# Single-residue changes in a minibinder against an Arthrobacter GNAT acetyltransferase

The target was an acetyltransferase (GNAT) family protein from Arthrobacter.

Target sequence: MGVRAREKFTRQIVRFAVLGREVNGFALTVDGGECVARLAMLALQPHKSSQGGGRALLADALLRASEAGYRRFELQVREGNTKAIRLYESAGLTQVGLREDHPLGGLPMLTFACCLV

Starting minibinder sequence: MKKFKSREEAEEFLDKLAEYYYKNGEPPKIIQYGNKVIFWDPEEQKPYSLDLETGEVTELERFL

A model of the two together, with the target as the first chain:
């Protein structure tokens, strides 16, 4: 089921940050249509990496999306996730949108994007 | 720290989670690497790592 089952979702790009045999994080990128790659998940083990681990994984995801032929990279992130937002800004993404939050008091979702070469 | 009592219990949970994603028309945010399964809990809005050998569940740092 492992890698081969994952390959049945050919419109997905899955990347792992691995140190030795231990998985420290992963990124999931999906097809957003219109030559857009959309980052659907980025997560890392707590205490396993400096802030640089997230940057390296994001940079790899951007590179793979560009290599796959996408022209634009997008993601949505909660407004309160300041560490992640700073990461995206440092990687060259800019805020291009905002969606107002749910009635139950969650924070707005911010859309960040950049062009891919 | 969350922990499943058996692999069967963990797999049943993952099956229900996959069913949730399927019913909502989303690609499952469930990724397996070896004995580790990374998943996004849609109720908690948090990412986790599940070890299928030990049943242990560890919360990951969210970047979304």
């Amino acid at each position: 089921m492992g890698v081969r089952a994952r390959e049945k979702f050919t419109r997905q790009i899955v990347r792992f940050a691995v140190l030795g045999r231990e998985v420290n994080g992963f990124a999931l990128t999906v097809d957003g249509g219109e030559c857009v790659a959309r980052l659907a998940m980025l997560a890392l083990q707590p205490h396993k990496s400096s802030q640089g681990g997230g940057r390296a994984l994001l940079a790899d995801a951007l590179l793979r999306a560009s290599e796959a032929g996408y022209r634009r990279f997008e993601l949505q992130v909660r407004e309160g996730n300041t560490k992640a937002i700073r990461l995206y800004e440092s990687a060259g993404l800019t805020q291009v949108g905002l969606r107002e939050d749910h009635p139950l008091g969650g924070l707005p979702m911010l859309t960040f994007a950049c062009c891919l070469v | 720290m969350k922990k499943f009592k058996s692999r069967e219990e963990a797999e049943e949970f993952l099956d229900k989670l996959a069913e949730y994603y399927y019913k909502n028309g989303e690609p499952p945010k469930i990724i397996q690497y070896g004995n580790k399964v990374i998943f996004w809990d849609p109720e908690e809005q948090k990412p986790y790592s599940l070890d299928l050998e030990t049943g242990e569940v560890t919360e990951l740092e969210r970047f979304l």

All structures and outcomes described here were predicted by computation, and none was measured in an experiment.

## Step 1: A18E

With A18E, predicted binding stayed about where it was. A18, in the binder's first helix, had made no consistent target contact, and the glutamate only grazed target G2, V3 and R4, suggesting a peripheral position. The starting design remained the template, meaning the best design so far, on which the next change was made.

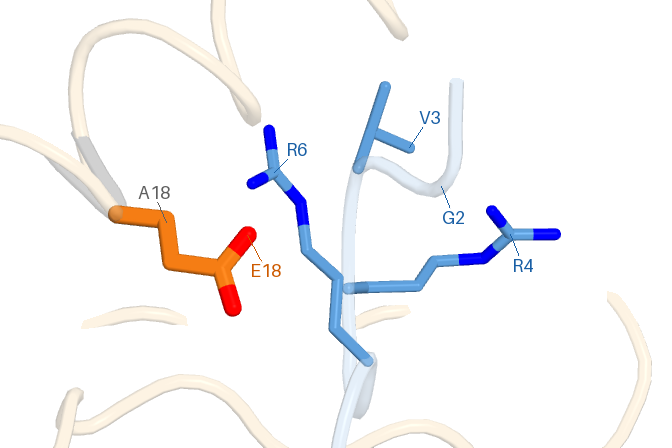
A18E beside target G2, V3, R4 and R6, with the old side chain in gray, the new one in orange and target residues in blue. In every panel, a dashed line is a polar contact in that particular model; the text goes by what most predictions agree on, which may be fewer bonds.

## Step 2: L60I

L60I was flagged for a predicted loss of affinity. In the binder's C-terminal loop, L60 had rested against target F26, A43, L44 and Q45. The variant could not be placed reliably on the target. Because isoleucine is similarly hydrophobic but branches closer to the backbone, the site may depend on the shape of leucine.

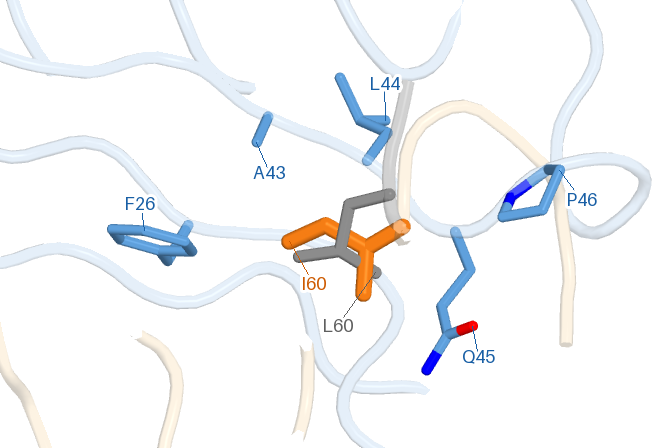
L60I laid onto the template's pose, with target F26, A43, L44, Q45 and P46.

## Step 3: W40M

Set against the template, the W40M variant was a weaker predicted binder. W40, on the binder's second strand, had lain against target M41, and the variant gave no dependable binding pose. A thin, flexible methionine probably could not replace the broad indole ring, whether as a contact surface or as support for the binder's sheet.

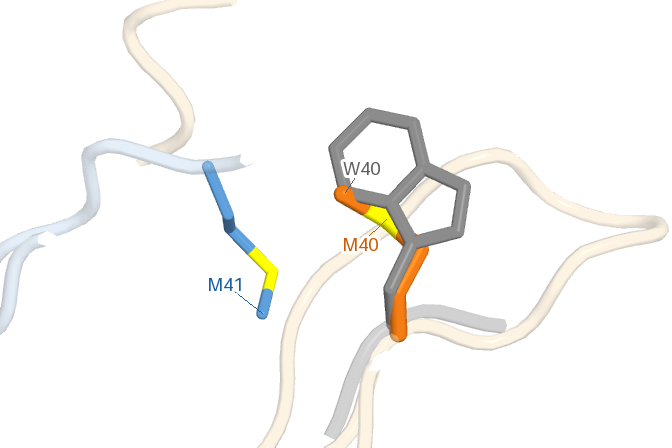
W40M beside target M41.

## Step 4: E61K

Predicted binding went down with E61K. Binder loop residue E61 had formed a salt bridge with target K83 and a main-chain hydrogen bond with target L44. The variant's pose was uncertain, but replacing an attraction to K83 with a like charge is a plausible cause of the loss.

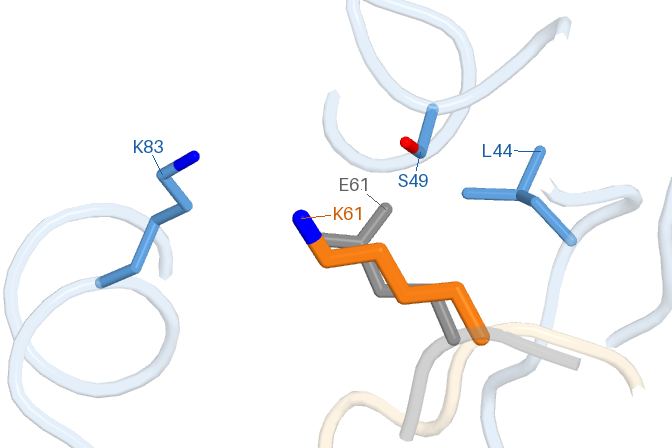
E61K with target L44, S49 and K83.

## Step 5: S49R

S49R was flagged for a predicted gain in affinity. On the binder's third strand, the serine had scarcely reached target Q45, whereas the arginine packed against it, presumably helped by its length. Binder P27, I31 and Y33 gained contacts with target V30, M41 and F26, respectively, while binder K29 lost target M41. The variant became the template.

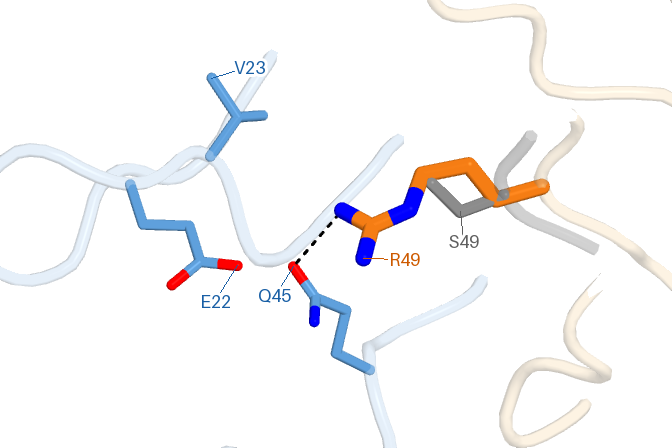
Binder S49R with target E22, V23 and Q45.

## Step 6: F63Q

The F63Q variant was predicted to bind far more weakly than the template. In the binder's C-terminal loop, F63 had nestled between target strand residues L42 and L44 and helix residues K83, A84 and L87, with its backbone hydrogen-bonded to target L42 and Y88. No reliable pose emerged with glutamine, whose polar amide probably suited this largely hydrophobic pocket poorly.

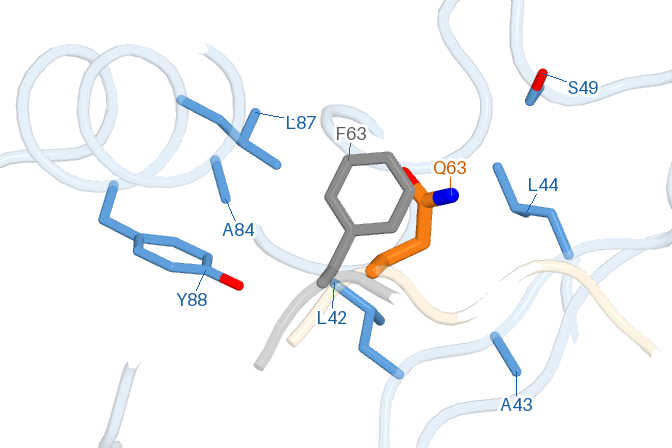
F63Q among target L42, L44, A84, L87, Y88 and neighboring residues.

## Step 7: Y33R

Computed binding fell with Y33R. Y33, on the binder's first strand, had covered target F16, V23 and F26, but the arginine packed only against target V18. Binder K36 and I38 picked up target V23, while binder P27, K29 and I31 each lost packing. This nonpolar patch appeared to prefer an aromatic ring to a charged group.

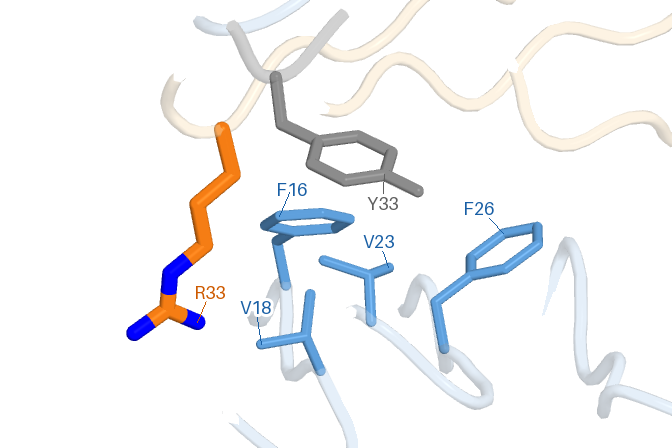
Y33R with target F16, V18, V23 and F26.

## Step 8: F63V

F63V registered as a predicted loss of affinity. Valine kept the main-chain hydrogen bond to target L42 and the packing against target L42 and L44. It lost the contacts with target K83, A84, L87 and Y88, and neighboring binder residues rearranged their own. Although hydrophobic, it seemed too short to span the pocket from strand to helix.

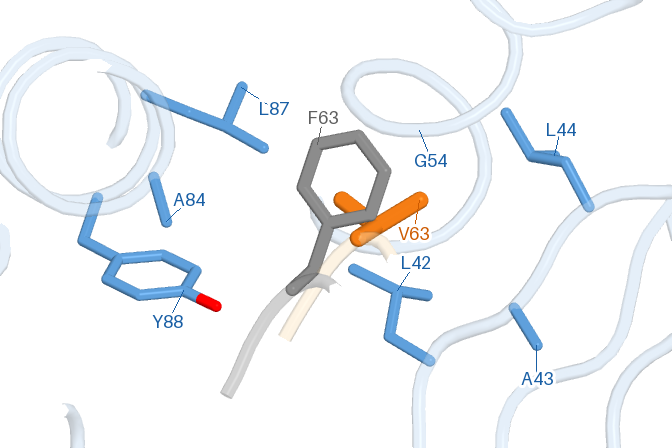
F63V among target L42, L44, A84, L87, Y88 and neighboring residues.

## Step 9: I38V

Compared with the template, the I38V variant was a stronger predicted binder. Both side chains touched target F26 and M41 from the binder's second strand, so the local contacts did not explain the gain. Elsewhere, binder Y22 met target R6 and binder R49 hydrogen-bonded to the backbone of target V23, while binder E61 lost a hydrogen bond to target S49. The smaller residue may have let the surfaces settle differently. I38V joined S49R in the template.

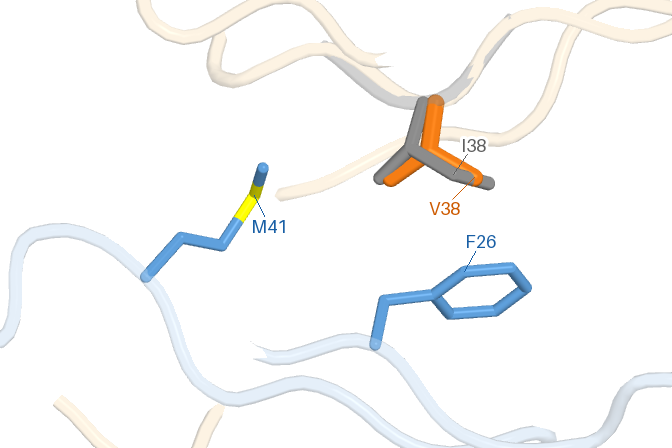
I38V with target F26 and M41.

## Step 10: L14T

Predicted binding dropped sharply with L14T. Neither residue made a consistent target contact from this position in the binder's first helix, yet the interface shifted: binder Y22, K29 and I31 lost contacts, and binder P28, Y33 and K36 gained others. Threonine is smaller, more polar and less suited to helices than leucine, so it may have disturbed the binder's own fold.

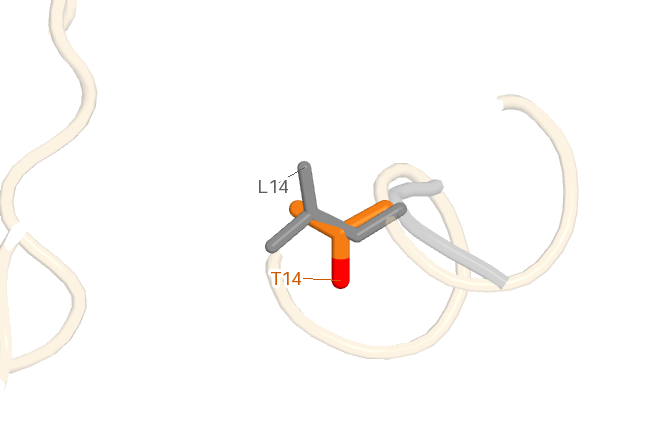
L14T with the template laid onto the variant's pose and no target residue near enough to be drawn.

## Step 11: F63L

F63L was flagged for lower predicted affinity. Leucine preserved the backbone hydrogen bonds to target L42 and Y88 and still lay against target L42 and L44. Like valine, however, it gave up target K83, A84 and L87, suggesting that the larger ring was needed to reach the helix. Binder Y22, R49 and R62 also lost contacts.

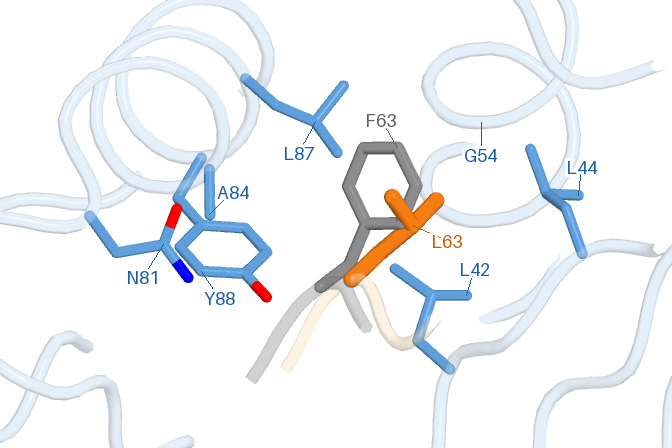
F63L with target L42, L44, G54, N81, A84, L87 and Y88.

## Step 12: R49I

Relative to the template, the R49I variant was a weaker predicted binder. In this template, binder R49 had packed against target Q45 and hydrogen-bonded both to it and to the backbone of target V23. Isoleucine offered only nonpolar contact with V23. The missing hydrogen bonds may account for the loss, although contacts also shifted elsewhere.

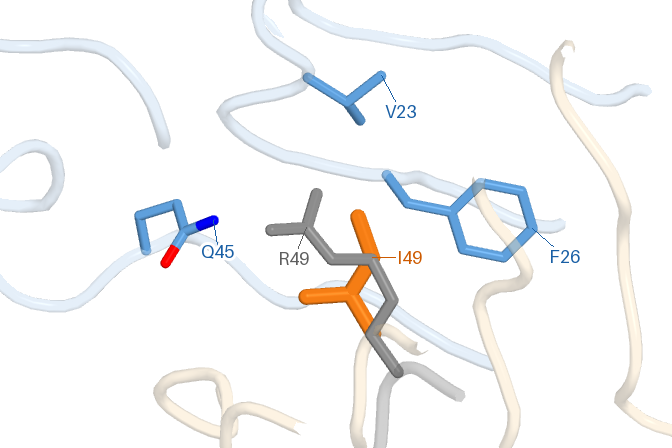
R49I with target V23, F26 and Q45.

## Step 13: R62N

Predicted binding went up with R62N. Binder loop residue R62 had held its positive charge close to target R78. Neutral asparagine kept the backbone hydrogen bond to target N81 and probably helped by relieving that repulsion. Binder Q45 also gained packing against target H102 and P103, and the backbone of binder P28 bonded to target Q12, while binder I31, R49 and L64 gave up contacts. R62N was carried forward in the template.

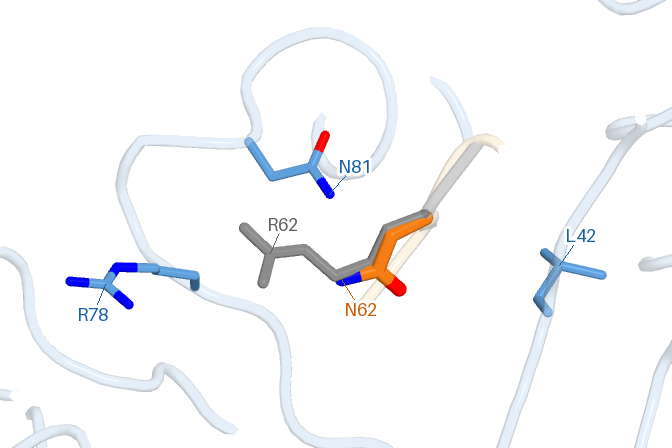
R62N with target L42, R78 and N81.

## Step 14: R49L

R49L registered as a predicted decline in affinity. Leucine lay against target F26 and Q45 but could not reproduce the arginine's hydrogen bond to that glutamine. Binder Y33 also lost target F26, and binder K29 lost target A40. Together with the serine and isoleucine variants, this suggested that the position needed both reach and polarity.

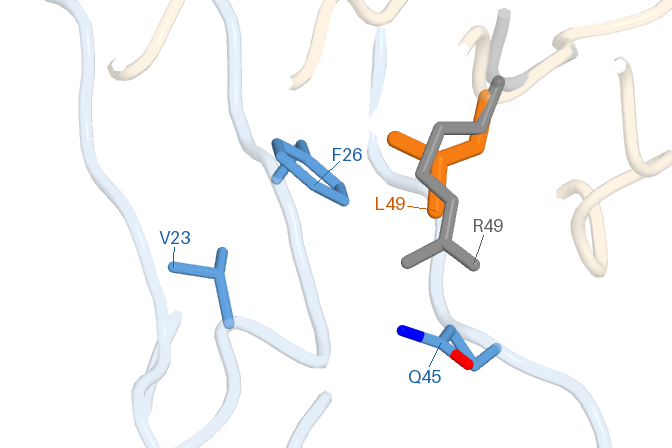
R49L with target V23, F26 and Q45.

## Step 15: L64K

Set against the template, the L64K variant was a far weaker predicted binder. The binder's terminal leucine had rested on target A40 and M41. Lysine instead hydrogen-bonded to the backbone of target L39 and A40 and lay against target Q76, while binder Q45 lost target H102 and P103. The new bonds apparently did not repay the lost hydrophobic packing and the cost of drawing a charge out of water.

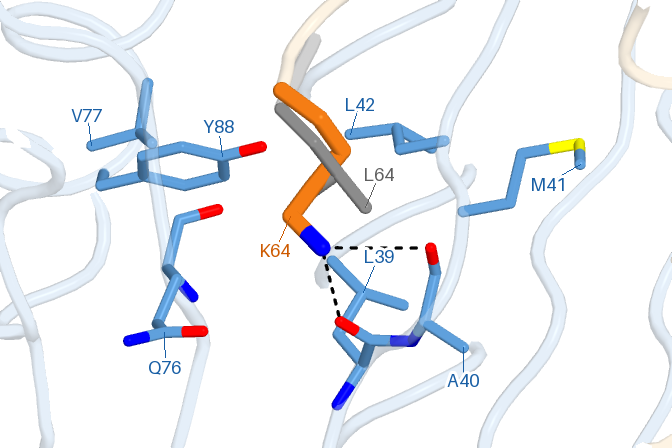
L64K among target L39, A40, M41, Q76 and neighboring residues.

## Step 16: P47I

Predicted binding held roughly steady with P47I. From the binder's third strand, proline and isoleucine both contacted target M41 and A43, so either nonpolar side chain seemed adequate. Binder R49 and L64 gained contacts, while binder P28 and K29 lost some. The template kept its proline.

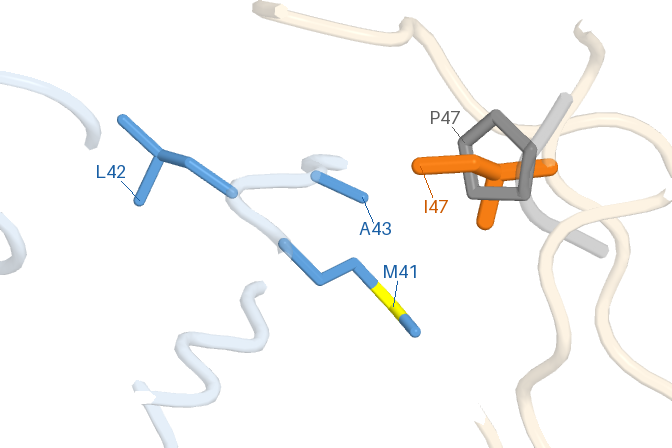
P47I with target M41, L42 and A43.

## Step 17: F63L in the N62 background

F63L, now made on the template carrying R62N, was flagged for a predicted loss of affinity. Leucine again kept the strand contacts and backbone hydrogen bonds but missed target K83, A84 and L87. This time no contact was lost elsewhere, and binder L64 gained target L39, which strengthened the inference that packing against the helix mattered. The change was not kept.

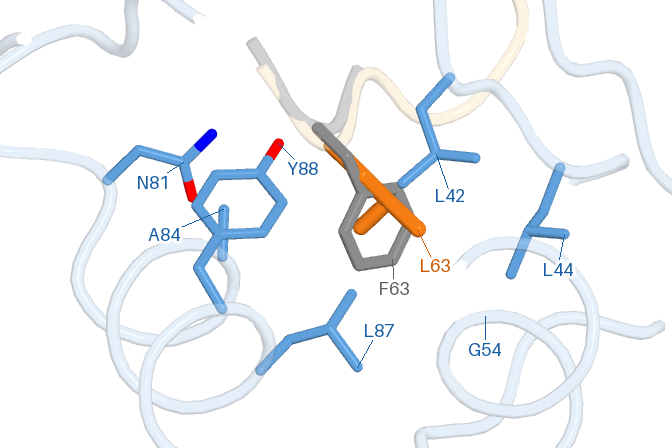
F63L with target L42, L44, G54, N81, A84, L87 and Y88.

## S49R, I38V and R62N combined

The best design in the series carried S49R, I38V and R62N. It was predicted to bind far better than the starting design, and its interface was modeled with confidence.

Final sequence: MKKFKSREEAEEFLDKLAEYYYKNGEPPKIIQYGNKVVFWDPEEQKPYRLDLETGEVTELENFL

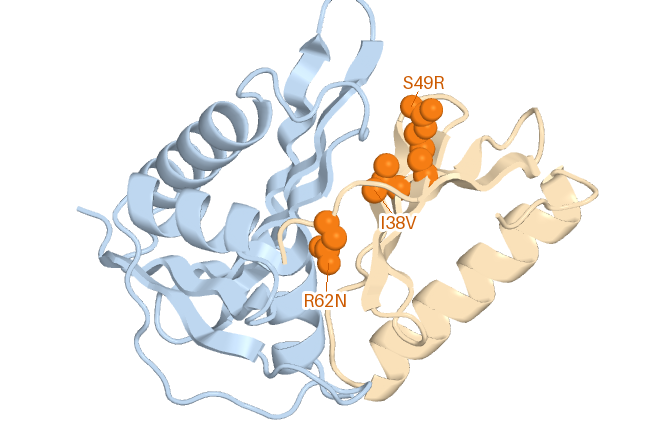
The whole final complex, with the target in pale blue, the binder in pale orange and the side chains changed by I38V, S49R and R62N as orange spheres.

## What the predictions favored

The predictions favored a C-terminal binder loop that paired its backbone with target L42 and L44 and presented closely fitting side chains. Binder position 63 did best as phenylalanine, bridging the target's strand and helix; smaller aliphatic residues fared worse, and glutamine far worse. Leucine was preferred to isoleucine at 60 and strongly preferred to lysine at 64. Glutamate at 61 complemented target K83, and neutral asparagine suited 62, near target R78. Positive charge was disfavored at 61, 62 and 64 alike.

On the binder's sheet, the predictions favored aromatic residues at 33, against target F16, V23 and F26, and at 40, against target M41. A compact valine suited 38, and 47 accepted either proline or isoleucine. Position 49 did best with a long, hydrogen-bonding arginine reaching target Q45. The changes to avoid were arginine at 33, methionine at 40 and aliphatic residues at 49, along with threonine in place of the binder's helical L14, which mattered greatly despite making no consistent contact with the target.